# Substitutions in an antibody Fv modelled against an Enterococcus DUF1801 protein

The target is a DUF1801 domain-containing protein from Enterococcus.

Target sequence: MYLHADNIDEYIELSYDSELLRKVIQIISSCFPKESPRYFDNGRTFSGIAFGKNPIPTADYEEAGLINIASQKSNISIYFYQFVNGENVFDDYVSRFPKSSVGKGCLRIKNVDFLEKHNEALASAIQSLDK

Starting Fv, with heavy (HC) and light (LC) chains each numbered sequentially: VH: EVKLEESGGGLVQPGGSMKLSCVASGFTRRYYPQNWVRQSPEKGLEWVAEILYKKGKFGTHYAESVKGRFTISRDDSKSSVYLQMNNLRPEDTGIYYCTRYGNDQELYWGQGTLVTVSA VL: DIVLTQSPASLAVSLGQRATISCRASESQSGMLPDVLNWFQQKPGQPPKLLIYSASELASGVPARFSGSGSGTDFSLNIHPMEEDDIAMYFCQQILEGQITFGGGTKLEIK

A model of the two together, with the target as the first chain:
């Protein structure tokens, strides 16, 4: 679902779960120590908090990150935008998560308990990205 | 309470002009994308025009079938979006809906306004 | 231009059975995620109502008997079990690079 905000602080405030989103940002930030999280909004279909640089930008995703955190109606989603030989890098990590929490290049996080249980698997997936 | 209301439809002859209005109430003044979508028995649902805010600017986009003839615009002081339709053709006949997201992230549609282009 | 091919154009399903509607896109989103493929339900005299967004996510208040699947260019809407309240027109929609396209629609009826 598309959530429009004016800046990162407002996006977090309006999100599905502000506490959860802050914790997810903190985990990903620890894997990107030389940059601050930034707000990305394509004005149409997608908004989120981005880290790194999208390796295959298109017009609507020109300013997206290598990894993007989006607030949905019932979860916080993490989208991985790195591909090797046409395969999403996150595909190597899907078996470490419940099947219902993974999608195409995507991890869905419903609550803090899920995040705490799968923290190490998530950190490993993020560390594997070619930053 | 969120509501979108279209108005301005009616009967017009081919080659004529018409201006549709969409008034939004119960929304904040955030710059969600707004769209016109039309529906006819022959073509079903057809997207017509978009106005959105990106990189500090408003942009507009149009379906190829209406480009150069239709203009979408907005007046935030009246919480309104407009569709100016020129050089109307019989194939422009249909129910015209305006759509946008609310702050609750739900997608809203108006009830529609009928445009009939016939001799 | 993007073309969405929806099939079948008309479908009759017995109460309690599964209805499946297909939507095929002429272009994919080139690895951009999520896939912006939506499904709408429309009953006579009403505007369309969003059922599924981002290919597989249920909109608020939509019953769990509705589900969406697929990625890239091939997408499906499933209704199981079929109920009388589900008699309607169904449309898929793709949003790609400033182009918004609807499928031709599927009329769903009770068999």
């Amino acid at each position: 679902m598309y959530l429009h905000a004016d800046n990162i602080d407002e996006y977090i405030e309006l999100s599905y779960d502000s506490e959860l989103l802050r914790k997810v940002i903190q985990i990903i930030s620890s894997c990107f120590p030389k940059e601050s999280p930034r707000y990305f909004d394509n004005g149409r279909t997608f908004s989120g908090i981005a880290f790194g640089k999208n390796p295959i930008p298109t017009a609507d995703y020109e300013e997206a990150g290598l990894i993007n955190i989006a607030s949905q109606k019932s979860n916080i989603s993490i989208y991985f935008y790195q591909f090797v030989n046409g395969e999403n890098v996150f595909d190597d990590y899907v078996s470490r998560f419940p099947k219902s929490s993974v999608g195409k290049g995507c991890l869905r996080i419903k609550n803090v308990d899920f995040l705490e249980k799968h923290n190490e698997a998530l950190a490993s997936a993020i560390q594997s990205l070619d930053k | 309470e969120v509501k979108l209301e279209e108005s301005g439809g009616g009967l017009v002859q081919p080659g004529g002009s018409m201006k549709l209005s969409c008034v939004a109430s119960g929304f904040t003044r955030r710059y969600y994308p707004q769209n016109w979508v039309r529906q006819s028995p022959e073509k079903g649902l057809e997207w017509v025009a978009e106005i959105l805010y990106k990189k500090g600017k408003f942009g507009t986009h149009y379906a190829e079938s209406v480009k150069g003839r239709f203009t979408i615009s907005r007046d935030d002081s009246k919480s309104s979006v407009y569709l100016q339709m020129n050089n109307l053709r019989p194939e422009d006949t249909g129910i015209y809906y305006c759509t946008r997201y609310g702050n609750d992230q739900e997608l809203y549609w108006g009830q529609g306004t009928l445009v009939t282009v016939s001799a | 231009d993007i073309v969405l091919t929806q099939s079948p154009a008309s479908l009759a399903v017995s109460l309690g059975q599964r209805a499946t509607i297909s939507c095929r896109a002429s272009e994919s989103q080139s690895g951009m995620l999520p896939d912006v493929l939506n499904w709408f339900q429309q009953k006579p005299g009403q505007p369309p109502k969003l059922l599924i967004y981002s290919a597989s996510e249920l909109a608020s208040g939509v019953p769990a008997r509705f589900s969406g699947s697929g990625s890239g260019t091939d997408f499906s809407l499933n209704i199981h079990p079929m109920e009388e309240d589900d008699i309607a027109m169904y449309f898929c929609q793709q949003i790609l690079e400033g182009q918004i396209t609807f499928g031709g629609g599927t009329k769903l009826e009770i068999k």

All complex structures and binding effects described here are computed, not measured.

## 1. HC p.Lys54Tyr, LC p.Met32Trp and LC p.Glu97Leu

HC Lys54 (CDR-H2) rests against target Asn42, and LC Met32 (CDR-L1) against target Ile56, Tyr61 and Tyr81. LC Glu97 (CDR-L3) hydrogen-bonds to the target's Thr58–Asp60 loop.

The mutant is predicted to bind much worse, and the starting design remains the current lead. No reliable pose emerges, so no single substitution can be blamed.

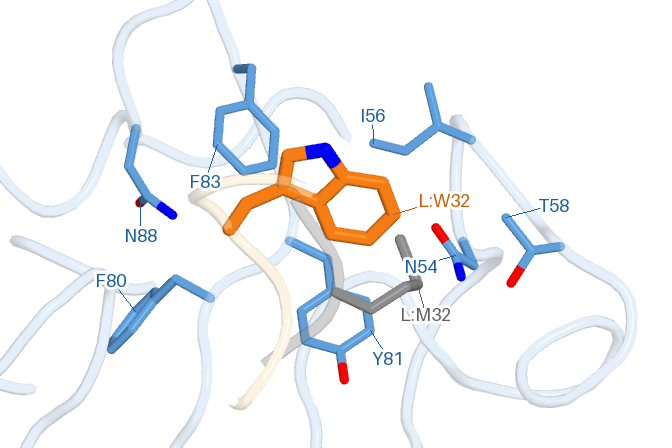
LC p.Met32Trp is overlaid on the starting pose, with the old side chain gray, the new one orange and target residues, including Ile56 and Tyr81, blue. These views use one predicted model apiece and draw its polar contacts as dashes; some don't hold up in repeat predictions, and the text doesn't count them.

## 2. HC p.Tyr53Arg

HC Tyr53 (CDR-H2) only grazes target Gly43. Arginine here is predicted to weaken binding greatly and is dropped. The complex cannot be modelled with confidence; perhaps the tyrosine supports its own loop.

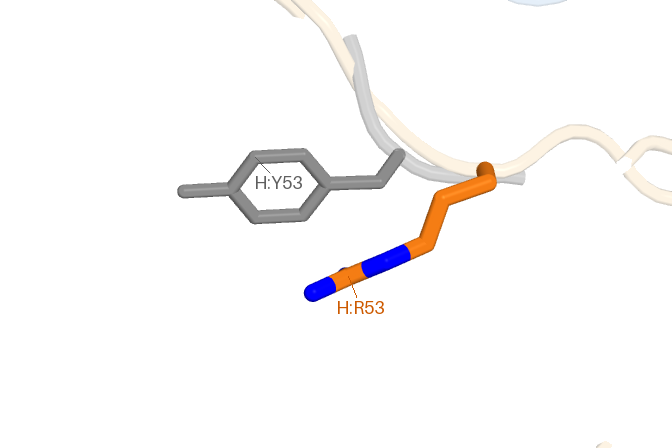
HC p.Tyr53Arg is shown, with no target residue near enough to draw.

## 3. LC p.Ile95Leu

LC Ile95 (CDR-L3) packs against target Arg44 and Thr45. The mutant is predicted to bind worse and is discarded. Leucine touches the same residues, suggesting that isoleucine's β-branched shape fits better.

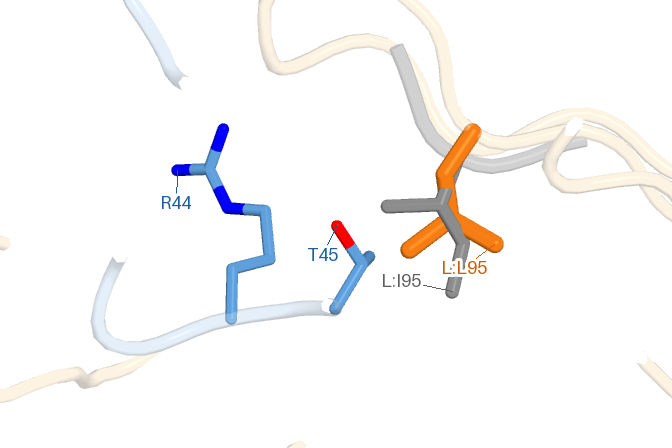
LC p.Ile95Leu is shown with target Arg44 and Thr45.

## 4. LC p.Val36Asn

LC Val36 (CDR-L1) lies against target Thr45. The substitution is predicted to strengthen binding, and this mutant becomes the current lead.

Asparagine keeps that contact and hydrogen-bonds to target Thr45 and Tyr61, whose hydroxyls probably favor an amide over valine's methyl groups. The gain comes despite a lost hydrogen bond between HC His61 and target Arg44.

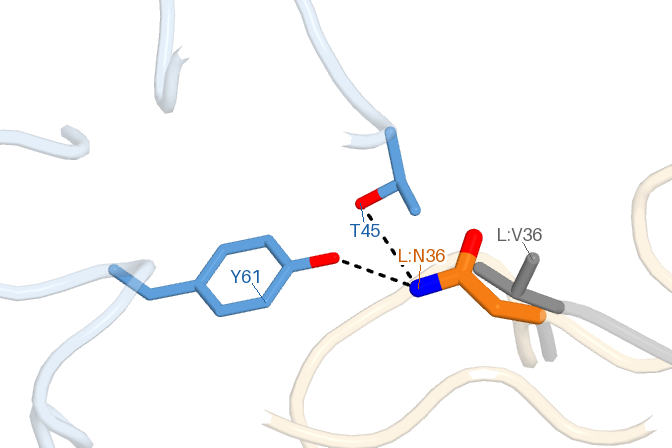
LC p.Val36Asn is shown with target Thr45 and Tyr61.

## 5. LC p.Leu96Val

LC Leu96 (CDR-L3) makes marginal contact with target Arg44. With valine, the Fv is predicted to bind much worse, so leucine stays.

Valine also has little contact, but LC Met32 loses target Thr58 and Tyr81, and LC Leu33 loses target Tyr79. Leu96 may therefore help position CDR-L1.

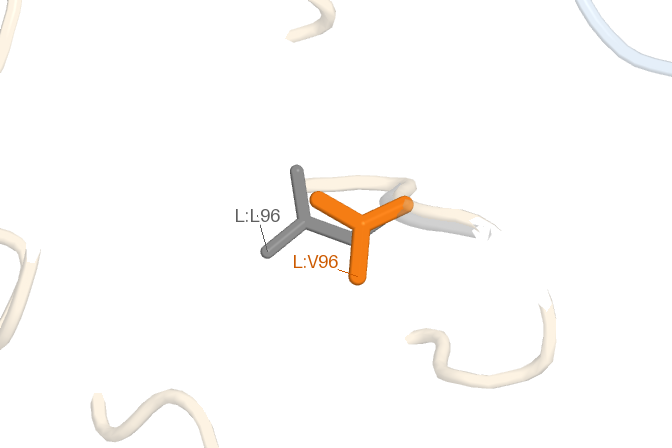
LC p.Leu96Val is shown, with no target residue within drawing range.

## 6. LC p.Met32Leu

In the current lead, LC Met32 touches target Asn54, Ile56, Thr58, Tyr61 and Tyr81. Leucine is predicted to weaken binding sharply and is not kept.

Only the Thr58 and Tyr61 contacts survive, and LC Leu33 loses target Tyr79. A shorter, branched side chain apparently cannot span this site.

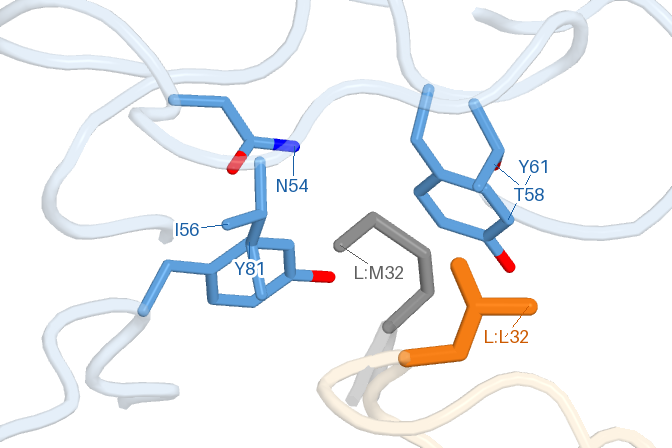
LC p.Met32Leu is shown with target Asn54, Ile56, Thr58, Tyr61 and Tyr81.

## 7. LC p.Glu57Trp

LC Glu57 (CDR-L2) forms a salt bridge with target Arg108 and a hydrogen bond with target Asn75. Predicted to bind worse, the mutant is set aside. Tryptophan lies against both residues, but packing seems a poor replacement for those polar bonds.

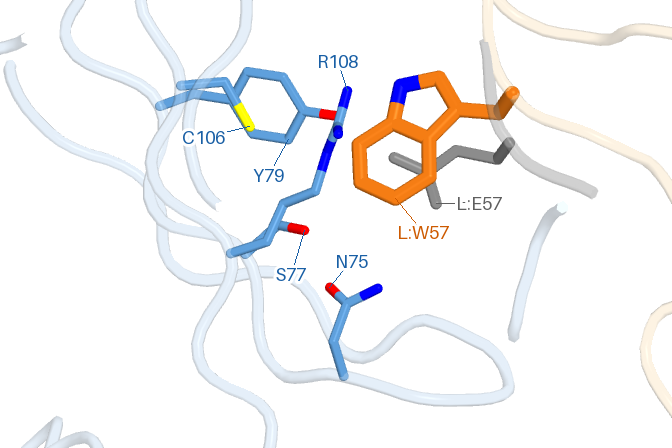
LC p.Glu57Trp is shown with target Asn75, Tyr79 and Arg108.

## 8. HC p.Asp104Asn

HC Asp104 (CDR-H3) hydrogen-bonds through its backbone to target Lys73. Predicted binding is essentially unchanged, and aspartate is retained. Asparagine makes the same backbone bond, so the charge appears to matter little.

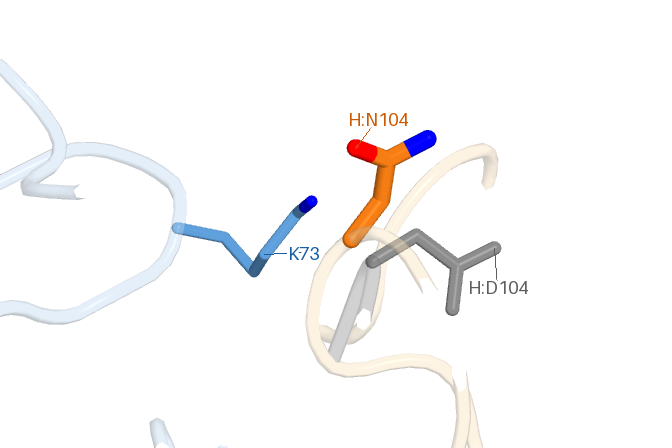
HC p.Asp104Asn is shown with target Lys73.

## 9. HC p.Lys54Arg, LC p.Met32Gln and LC p.Tyr53His

HC Lys54 touches target Asn42 and forms a salt bridge with target Asp60. LC Met32 spans the target patch of Asn54, Ile56, Thr58, Tyr61 and Tyr81. Framework residue LC Tyr53 contacts target Met1 and hydrogen-bonds to target Gln72.

Together, the substitutions are predicted to strengthen binding, and all three enter the current lead.

HC Arg54 keeps the salt bridge and adds a hydrogen bond to the target Asn42 backbone, although it approaches the like-charged target Arg44. LC Gln32, unbranched like methionine, hydrogen-bonds to target Asn54 and the Ile56 backbone while still touching Thr58 and Tyr61. LC His53 retains target Met1 but loses Gln72. The new hydrogen bonds plausibly help, but individual contributions cannot be separated.

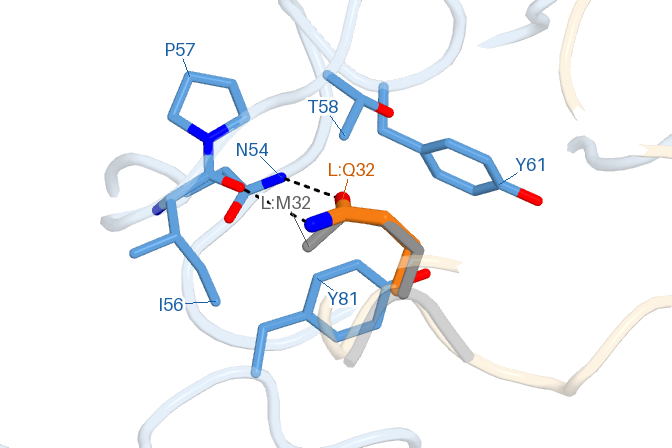
LC p.Met32Gln is shown with target Asn54, Ile56, Thr58 and Tyr61.

## 10. LC p.Leu33Pro

LC Leu33 (CDR-L1) nestles against target Tyr79, Tyr81 and Gly105, and its backbone hydrogen-bonds to Tyr81. The mutant is predicted to bind far worse and is abandoned.

Proline keeps the tyrosine contacts but misses Gly105, and LC Asn36 loses its hydrogen bond to target Thr45. The rigid ring may distort the loop.

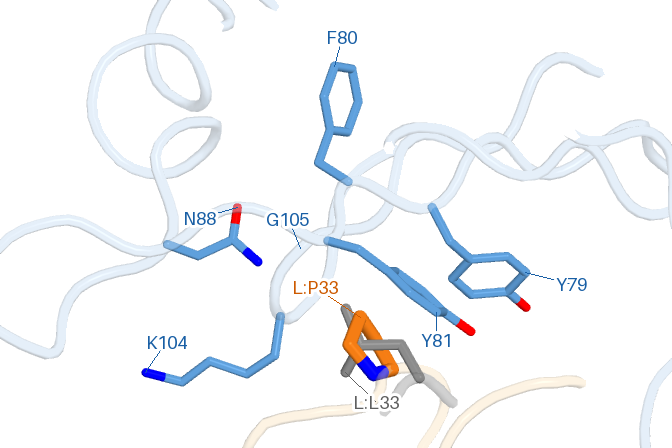
LC p.Leu33Pro is shown with target Tyr79, Tyr81 and Gly105.

## 11. LC p.Gln32Arg

LC Gln32 hydrogen-bonds to target Asn54 and the Ile56 backbone, and touches Thr58 and Tyr61. Arginine is predicted to weaken binding severely, so glutamine stays.

Only the Thr58 contact remains. Taken with leucine, this suggests that the site prefers an uncharged, unbranched chain of medium length.

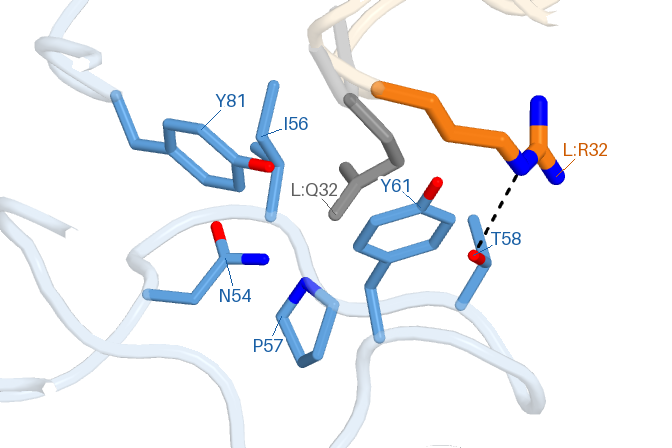
LC p.Gln32Arg is shown with target Asn54, Ile56, Thr58 and Tyr61.

## 12. LC p.Glu97Leu

LC Glu97 hydrogen-bonds to target Arg44, Thr58 and the Asp60 backbone, despite lying near Asp60's negative charge. Tested alone, leucine is predicted to bind worse and is rejected.

It merely brushes target Ala59. The lost hydrogen bonds probably outweigh any relief of charge repulsion.

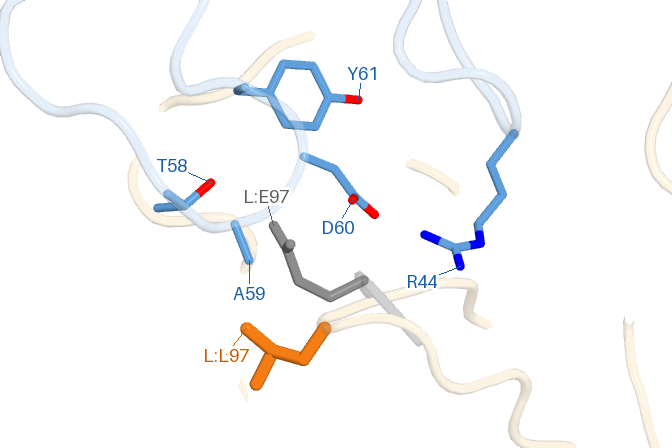
LC p.Glu97Leu is shown with target Arg44, Thr58, Ala59 and Asp60.

## 13. LC p.Gly98Asn

LC Gly98 (CDR-L3) scarcely reaches target Arg44. The substitution is predicted to weaken binding, leaving the current lead in place.

Asparagine gains a hydrogen bond to Arg44, but LC Glu97 loses its bonds to target Thr58 and the Asp60 backbone. Glycine may permit the loop shape that positions its neighbor.

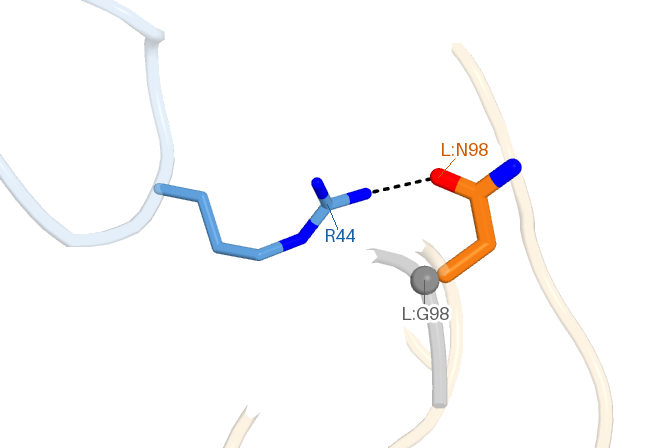
LC p.Gly98Asn is shown with target Arg44.

## 14. HC p.Gln105Gly

HC Gln105 (CDR-H3) leans on target Leu3. The glycine mutant is predicted to bind better and takes over as the current lead.

Gly105 forms a backbone-to-backbone hydrogen bond with target Tyr2, while HC Asp104 loses its bond to target Lys73. Removing the side chain probably lets the loop settle against the target's N-terminal segment.

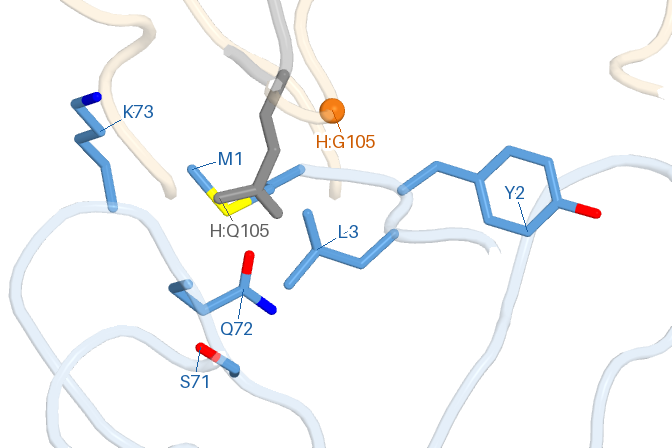
HC p.Gln105Gly is shown with target Met1, Tyr2, Leu3 and Lys73.

## 15. LC p.Pro34Met, LC p.Leu58Ala and LC p.Ile95Phe

LC Pro34 (CDR-L1) sits against target Phe46 and Tyr79, LC Leu58 (CDR-L2) skims target Lys73, and LC Ile95 contacts target Arg44 and Thr45. The combination is predicted to bind much worse, and none of it is carried forward.

LC Met34 and Ala58 keep their predecessors' partners, but LC Phe95 loses target Arg44, and LC Gln32 loses its hydrogen bonds. CDR-L1 may have shifted, though the responsible substitution is unknown.

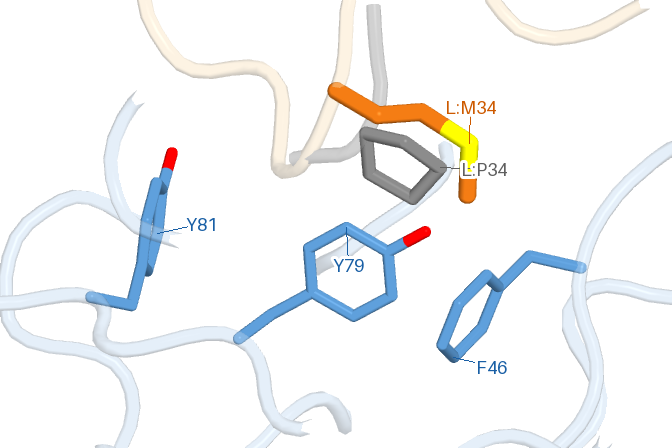
LC p.Pro34Met is shown with target Phe46, Tyr79 and Tyr81.

## 16. LC p.Ile95Trp

LC Ile95 still rests on target Arg44 and Thr45. Tryptophan is predicted to weaken binding greatly and is not adopted.

Its partners are unchanged, so the contacts do not explain the loss. With the leucine result, it suggests a site sensitive to both shape and size.

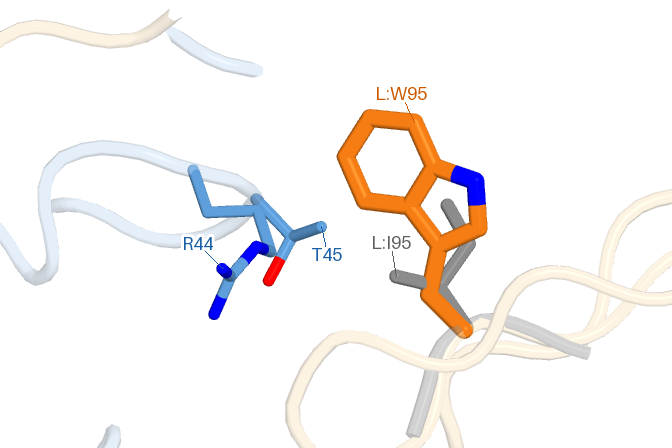
LC p.Ile95Trp is shown with target Arg44 and Thr45.

## Final design and the target's preferences

Mutant 14 is the best overall and is predicted to bind far better than the starting Fv, with a confidently modelled interface. It carries HC p.Lys54Arg and p.Gln105Gly, and LC p.Met32Gln, p.Val36Asn and p.Tyr53His.

Final sequence: VH: EVKLEESGGGLVQPGGSMKLSCVASGFTRRYYPQNWVRQSPEKGLEWVAEILYRKGKFGTHYAESVKGRFTISRDDSKSSVYLQMNNLRPEDTGIYYCTRYGNDGELYWGQGTLVTVSA VL: DIVLTQSPASLAVSLGQRATISCRASESQSGQLPDNLNWFQQKPGQPPKLLIHSASELASGVPARFSGSGSGTDFSLNIHPMEEDDIAMYFCQQILEGQITFGGGTKLEIK

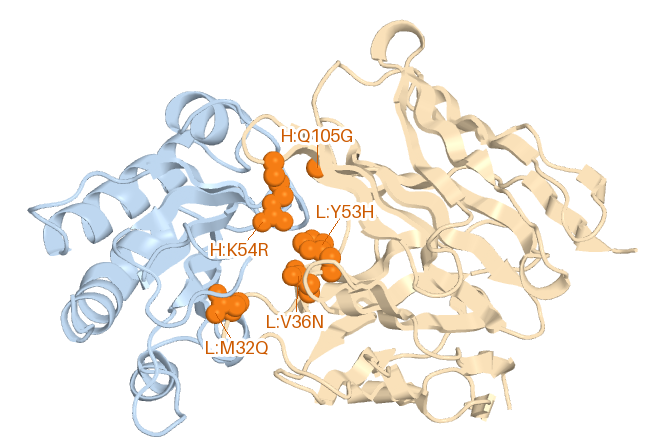
The final complex has the target in pale blue, the Fv in pale orange and side chains that differ from the start as orange spheres.

The predictions favor polar side chains where the target offers hydrogen-bond partners: LC Asn36 for target Thr45 and Tyr61, LC Glu57 for target Asn75 and Arg108, and LC Glu97 for the target's Thr58–Asp60 loop. LC Gln32 and HC Arg54 also make such bonds, though they were favored only jointly with LC His53.

Modest nonpolar residues suit the packing sites: LC Leu33 and Pro34 against the target's aromatic patch of Phe46, Tyr79 and Tyr81, and LC Ile95 against target Arg44 and Thr45. Glycine is favored at HC 105, where the backbone meets target Tyr2. HC Tyr32 on target Tyr2 and His4, and the salt bridge from HC Glu50 to target Arg44, also carry the modelled interface but were never varied.

The predictions argue against leucine or arginine at LC 32, proline at LC 33, leucine or tryptophan at LC 95, and hydrophobic replacements for LC Glu57 and Glu97. They also favor keeping HC Tyr53, LC Leu96 and LC Gly98, which make little contact with the target but may shape the loops that do.